Substitutions in a minibinder against a DUF6848 domain-containing protein

The target is a DUF6848 domain-containing protein from Desulfovibrionaceae.

Target sequence: MPEETMNRTDSRKFVKFSHTFADPWAGESADDAKDVTLTYRFAKPTKTQIQRLQDKAGKNPGQASRNLVLDVVHPEDKQALLDAMEEYPGLSTTFATAIIKGVGISADLGN

Starting binder sequence: SLTEKRRKEFLDFLDDVEKDISRYKNIPEEDRAFQQFVILLLKSKLKRSGTNPSERTRRIMISYLKNLMRFYEKYFGGVERFEYFMNILEQ

Structure prediction before any mutation:
Amino acid sequence: MPEETMNRTDSRKFVKFSHTFADPWAGESADDAKDVTLTYRFAKPTKTQIQRLQDKAGKNPGQASRNLVLDVVHPEDKQALLDAMEEYPGLSTTFATAIIKGVGISADLGN
Amino acid sequence: SLTEKRRKEFLDFLDDVEKDISRYKNIPEEDRAFQQFVILLLKSKLKRSGTNPSERTRRIMISYLKNLMRFYEKYFGGVERFEYFMNILEQ
């Protein structure tokens, strides 16, 4: 029964990202849609994670963005993000876009 | 090769595509988000001035442009500008 430390201390710094949108199903009428705000913590992607994103995004941008956000989401936020991505199919791409803009991908991380 | 002039033309073209995608209401939001993401990634490759892209980078850019072209043809038709830039990348 000795405790085996399965948790390797996650030393990554996590930063909150939020996205707000009008969801007709969050209100009582489609004409009176309610704003939904989703907030999750993400670490800065590694060079390898960005390269994998770039390699896959041409063929399957949805899976590429999903892989990225799940790789960098705070462990405590991961299940909530998974549940939200099931409810809102474009959500992973929305957060992946924000993360990539934050790392300055326009500066081209490779030739 | 991608001269600075051609990069600017390409970026302007992608701005036009992005505007079409943003304004057309009959695109499912998930699909719109995917294409806007692909445009972001392609723009990032184009903004690196003064450097000819490697063969690997050109293949990635071609993959992005092909994805955008298939999508654009579905909703708007008229893919001649996509083919023009594809040929430039294949040089």

All structures and binding effects here are computed, and only experiments could confirm them.

1. Q: Binder F37, on helix 2, packs against target L53, S65, T93, A96 and T97, while binder loop residue S54 grazes target N111. What does F37→Y/S54→Q do to the starting design? A: It is predicted to diminish binding greatly, and no reliable bound arrangement emerges. Tyrosine's added hydroxyl may be hard to bury among these target residues, though the loop substitution could also contribute. The starting design remains the incumbent, the best so far.

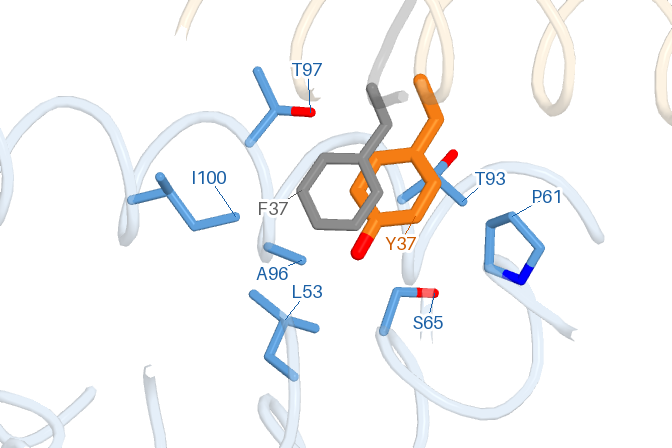
F37→Y, with the old side chain gray, the new one orange, and target residues including L53, S65, T93 and T97 blue. Each close-up shows one of several predicted models, with close polar atoms joined by dashes; some don't hold up in repeat predictions, and the text doesn't count them.

2. Q: Binder F34 rests on target P61, G62 and T93. Binder Y64, on helix 3, lies against target Q54, A57 and G58 and hydrogen-bonds to the Q54 backbone. How does F34→I/Y64→N fare? A: The modelled interaction gets weaker. I34 reaches only target P61, and N64 bonds to the target G58 backbone. Binder L41 and R48 gain contacts with target L53 and G110, respectively, but these apparently cannot replace the broad surfaces of the aromatic rings.

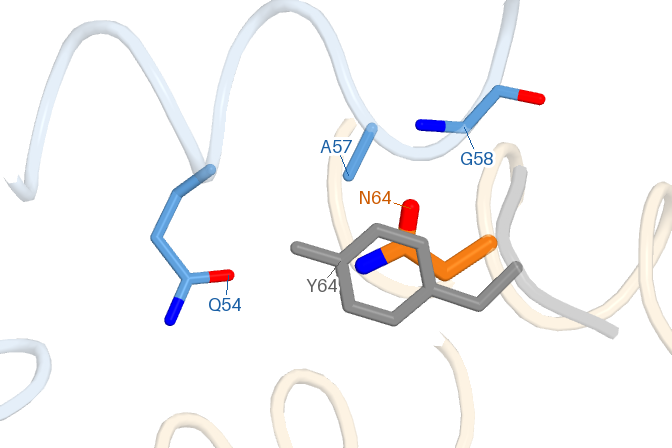
Y64→N beside target Q54, A57 and G58.

3. Q: On helix 2, binder F37 sits among target residues including L53 and T93, and binder K45 hydrogen-bonds to target Q54. What follows from F37→V/K45→N? A: The modelled interaction becomes much weaker, and the binder cannot be placed with confidence. Both new side chains are shorter and may fail to reach their partners, but their effects cannot be separated here.

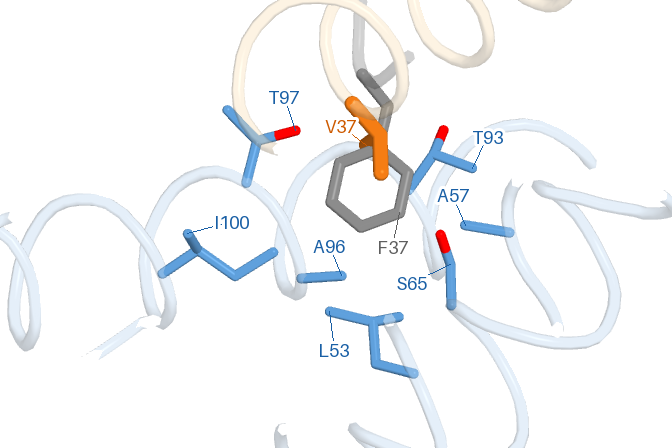
F37→V among target L53, S65, T93, A96 and T97.

4. Q: What happens with F37→S alone, which replaces the binder ring lying against target L53, S65, T93, A96 and T97? A: This substitution is predicted to diminish binding sharply, leaving no dependable model of the complex. Serine is small and polar, so the result suggests that this patch needs hydrophobic bulk.

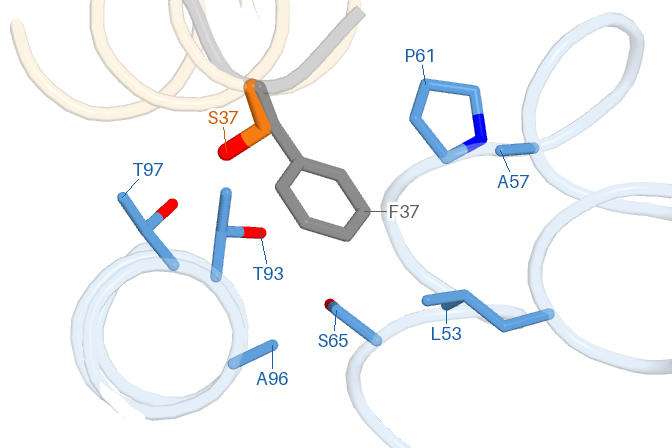
F37→S laid onto the earlier design's pose, near target L53, S65, T93 and T97.

5. Q: Binder R48, on helix 2, forms a salt bridge with target D108, and binder Y64 covers target Q54, A57 and G58. What is the effect of R48→A/Y64→N? A: The pair is predicted to diminish binding. A48 touches target S106 and L109, and N64 again bonds to the target G58 backbone. Among other shifts, binder K45 gains contact with target L109 and binder E30 loses target G90. Losing the tyrosine's packing is a plausible cost, shared with design 2, although the salt bridge disappears too.

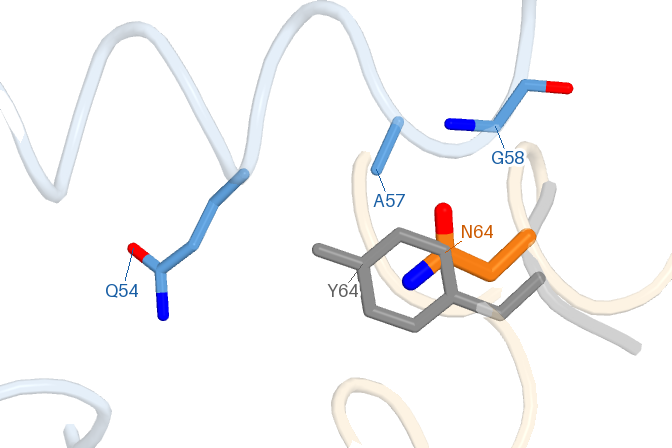
Y64→N with target Q54, A57 and G58.

6. Q: R48→K keeps the positive charge of the binder residue paired with target D108. How does the model respond? A: Predicted binding stays about the same. K48 lies against target N111 without the salt bridge, and binder E30 loses contact with target G90. The bridge to D108 therefore seems dispensable. The substitution is not carried forward.

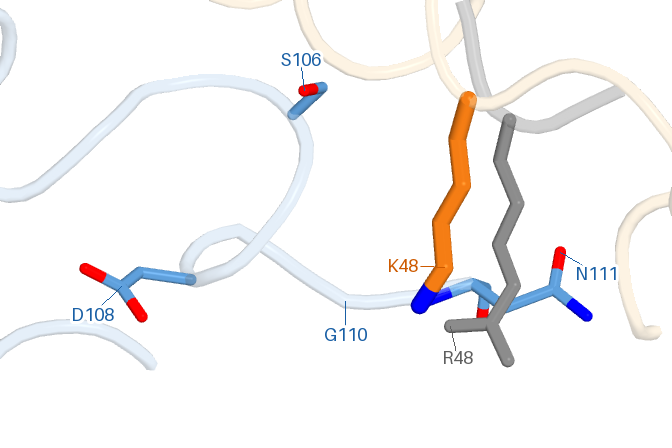
R48→K near target S106, D108, G110 and N111.

7. Q: Binder F37 occupies the patch around target L53 and T93, while binder K47, also on helix 2, only brushes target S106. What does F37→L/K47→I do? A: It is predicted to boost binding, and this design becomes the incumbent. L37 packs against target L53 and T93, I47 has no persistent target contact, and binder L41 now meets target L53. Leucine may preserve hydrophobic packing while letting the helix settle differently, but neither substitution can be credited alone.

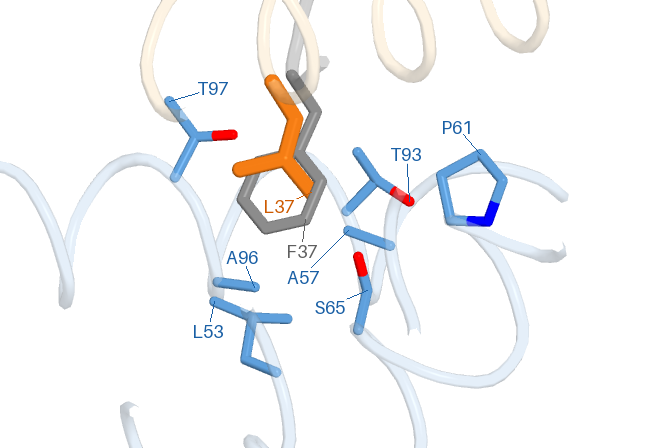
F37→L among target L53, S65, T93, A96 and T97.

8. Q: On the incumbent's helix 3, R56 skims target Q51, and Y64 retains its packing and backbone hydrogen bond at target Q54. What comes of R56→T/Y64→T? A: The modelled interaction gets far weaker, with no trustworthy placement of the binder. Threonine probably cannot match the reach of either original side chain, though the share of each is unknown.

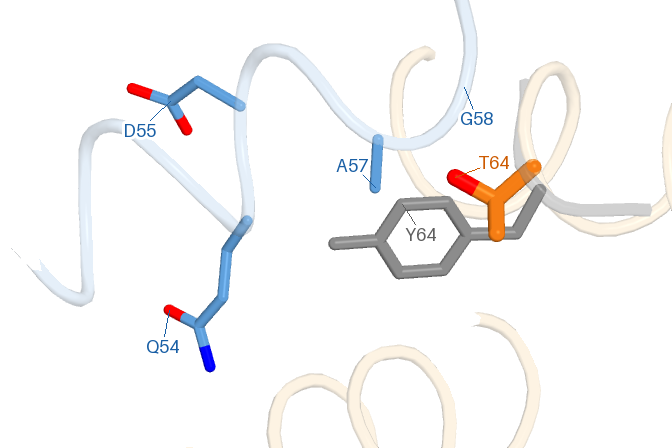
Y64→T beside target Q54, D55, A57 and G58.

9. Q: Binder R56 makes only glancing contact with target Q51 in the incumbent. How does R56→L fare by itself? A: It is predicted to diminish binding severely, and the complex is no longer well defined. The light contact does not explain this. In the starting design, however, R56 forms a salt bridge with target D55, so a long side chain with a polar tip may matter here.

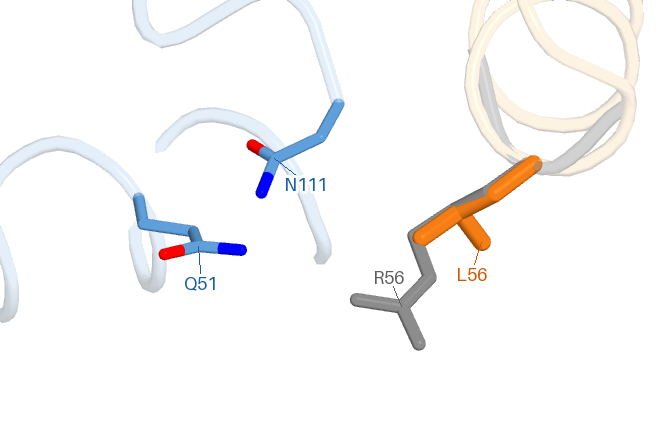
R56→L laid onto the earlier design's pose, with target Q51 and N111.

10. Q: Binder T57, on helix 3, has no lasting contact with the target. What is the result of T57→Q? A: The modelled interaction gets weaker. The new glutamine has no consistent target partner either, so the contacts offer no explanation.

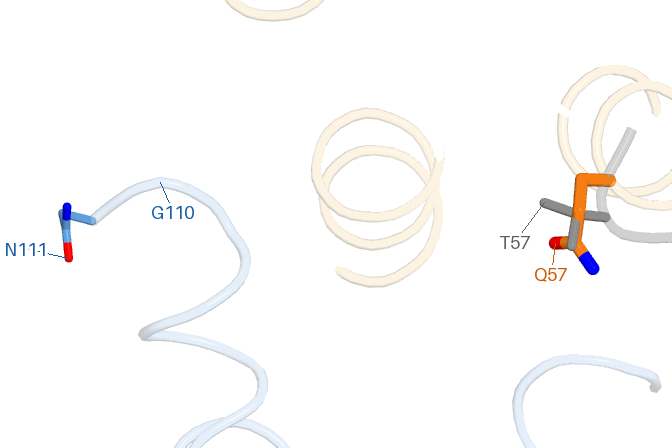
Binder T57→Q with target G110 and N111.

11. Q: Binder L40, on helix 2, leans on target I100 and K101. What does L40→Q do? A: A much weaker modelled interaction results, without a credible bound structure. Glutamine is similar in size but polar, and it probably suits the target's isoleucine and the hydrocarbon stem of its lysine poorly.

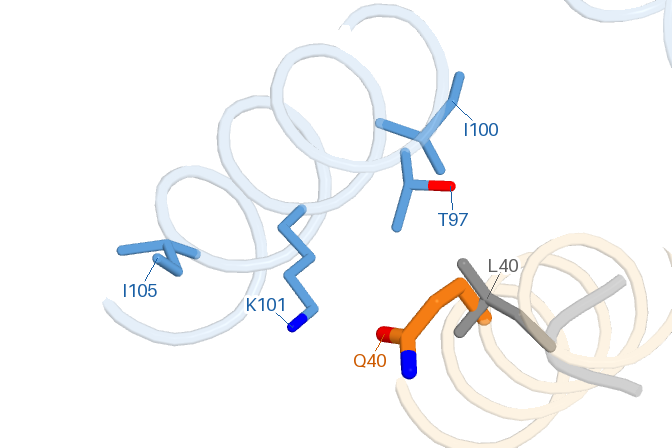
L40→Q near target T97, I100, K101 and I105.

12. Q: In the incumbent, binder K45 lies against target Q54. What happens with K45→I? A: The substitution is predicted to diminish binding greatly, and the binder's position becomes uncertain. Isoleucine lacks lysine's reach and the amino group that bonds to target Q54 in the starting design. A need for a long polar side chain would also fit design 3, which carries the shorter asparagine.

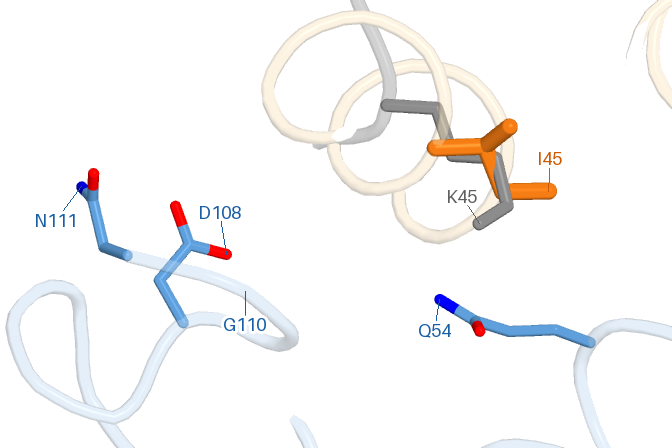
K45→I with target Q54, D108, G110 and N111.

13. Q: Binder Y64 spans target Q54, A57 and G58 and bonds to the Q54 backbone. How does Y64→V compare with the incumbent? A: The modelled interaction is far weaker, and no convincing complex forms. Valine has neither a flat ring nor a hydroxyl, so it likely gives up both the packing and the bond. The designs with asparagine or threonine here are consistent with a preference for tyrosine.

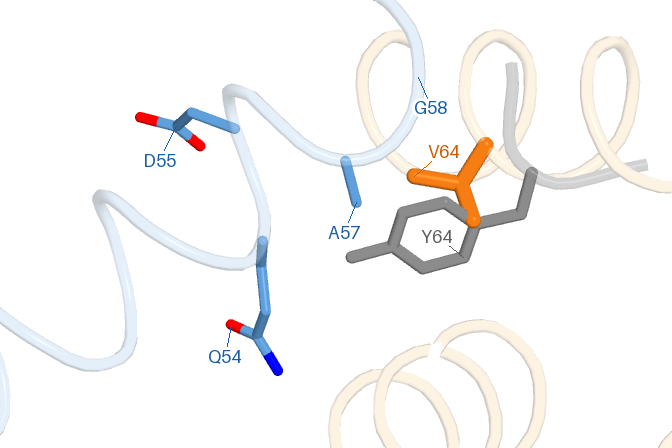
Y64→V beside target Q54, D55, A57 and G58.

14. Q: Binder I60, on helix 3, lightly touches target Q54 and D55. What follows from I60→L? A: The modelled interaction gets stronger, and the new incumbent carries this substitution along with F37→L/K47→I. L60 still only grazes the same residues, but binder R48 gains packing against target L109 and G110. The benefit may be indirect, with the altered branching adjusting how the binder's helices sit on the target.

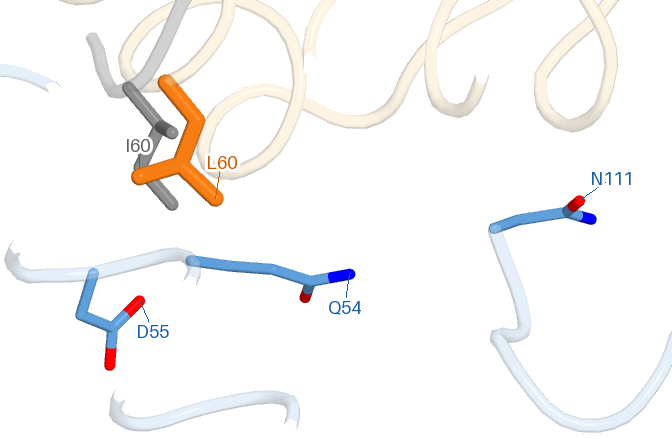
I60→L near target Q54, D55 and N111.

15. Q: Binder N67, on helix 3, hydrogen-bonds to the backbone of target G58. What is the effect of N67→V? A: It is predicted to diminish binding by a wide margin. V67 still touches target G58, but its side chain cannot form a hydrogen bond. This stretch of target backbone appears to need a polar partner.

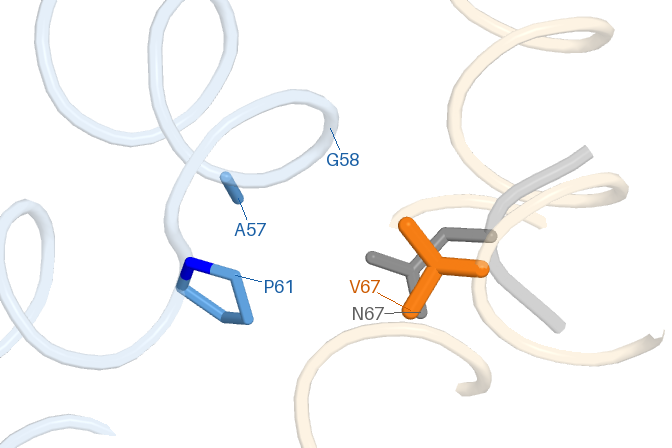
N67→V beside target A57, G58 and P61.

16. Q: On helix 2, binder A33 contacts target T93, and binder L40 contacts target I100 and K101. What does enlarging both with A33→M/L40→F do? A: The modelled interaction weakens. M33 reaches target G90, T93 and T94, and F40 keeps the leucine's partners, but binder L37 loses target L53. Extra bulk at either position may lift the helix away from that hydrophobic contact.

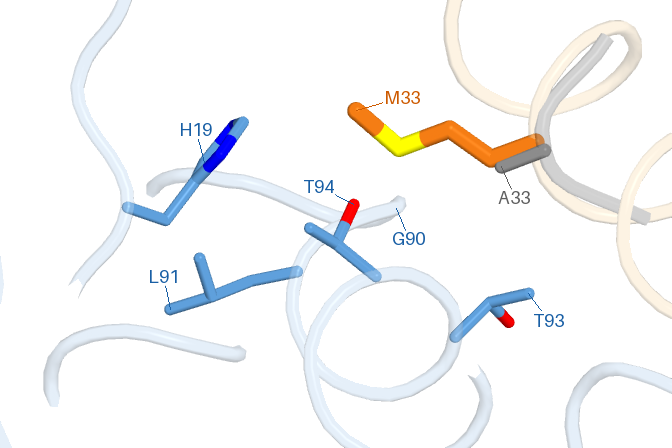
A33→M with target H19, G90, L91, T93 and T94.

17. Q: Binder E90, on helix 4, makes no regular target contact. What does the charge reversal E90→K bring? A: Predicted binding is essentially unchanged, and the incumbent stays. K90 does not engage the target either, which probably explains why its charge matters little.

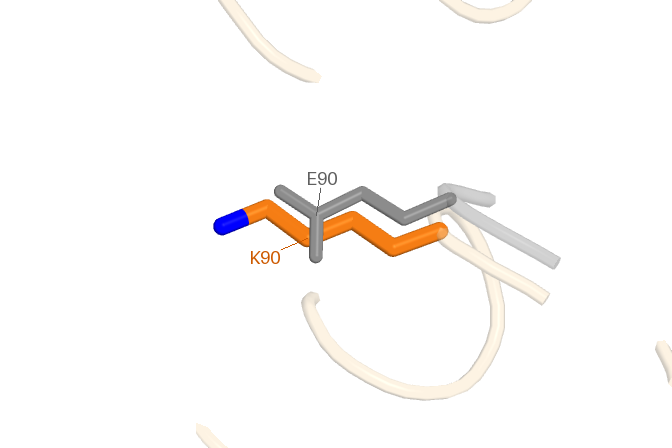
Binder E90→K, with no target residue close enough to be drawn.

18. Q: In the incumbent, binder R48 packs against target I105, L109 and G110 and bonds to the target S106 backbone, while binder R56 forms a salt bridge with target D55. How does R48→K/R56→Y fare? A: The modelled interaction holds about level, so neither substitution is kept. K48 rests on target A107, L109 and G110, and Y56 hydrogen-bonds to target D55. Each may preserve enough of the old role, with tyrosine offering a polar tip that leucine lacks in design 9.

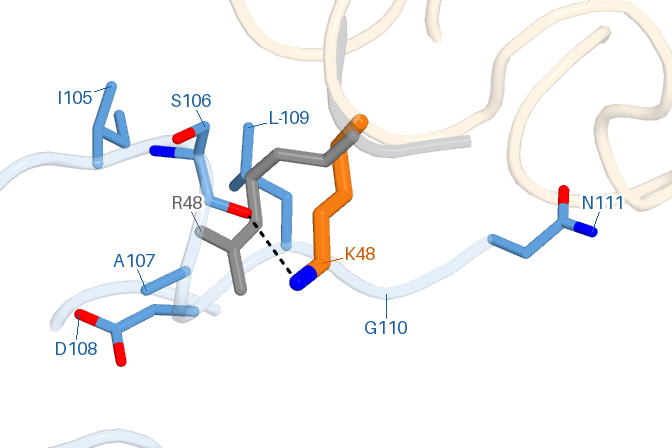
R48→K near target I105, S106, A107, L109 and G110.

The best design overall is design 14, which carries F37→L/K47→I/I60→L and is predicted to bind far more strongly than the starting design.

Final binder sequence: SLTEKRRKEFLDFLDDVEKDISRYKNIPEEDRAFQQLVILLLKSKLIRSGTNPSERTRRLMISYLKNLMRFYEKYFGGVERFEYFMNILEQ

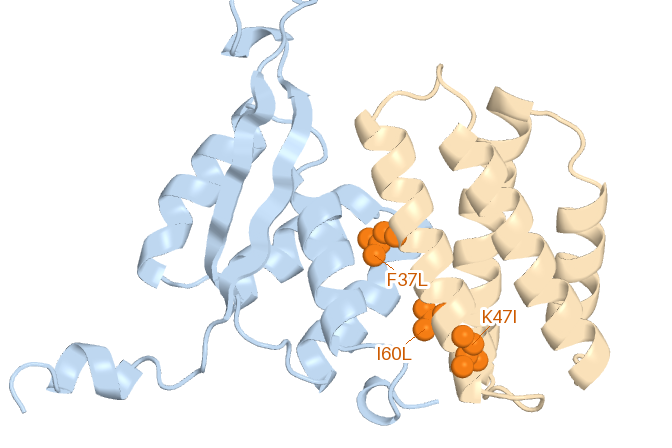
The whole final complex, with the target pale blue, the binder pale orange, and side chains that differ from the start as orange spheres.

The predictions favor a binder that combines fitted hydrophobic packing on helix 2 with polar contacts on helix 3. On helix 2, they favor leucine at position 37 against target L53 and T93, seen together with isoleucine at 47, and leucine at 40 against target I100 and K101. Small A33 and aromatic F34 extend this binder surface around target T93, with binder E30 on target P89 and G90 and binder L41 on target Q54. Farther along, the models prefer lysine at binder position 45 to reach target Q54, while position 48 accepts arginine or lysine near target L109 and G110.

On helix 3, the predictions favor binder Y64 and N67, which hydrogen-bond to the target backbone at Q54 and G58, respectively. They also favor leucine over isoleucine at binder position 60, threonine over glutamine at 57, and a long side chain at 56 that can bond to target D55. They argue against small or polar residues at binder position 37, a polar residue at 40, purely hydrocarbon side chains at 45, 56 or 67, shrinking Y64, and enlarging 33 and 40 together.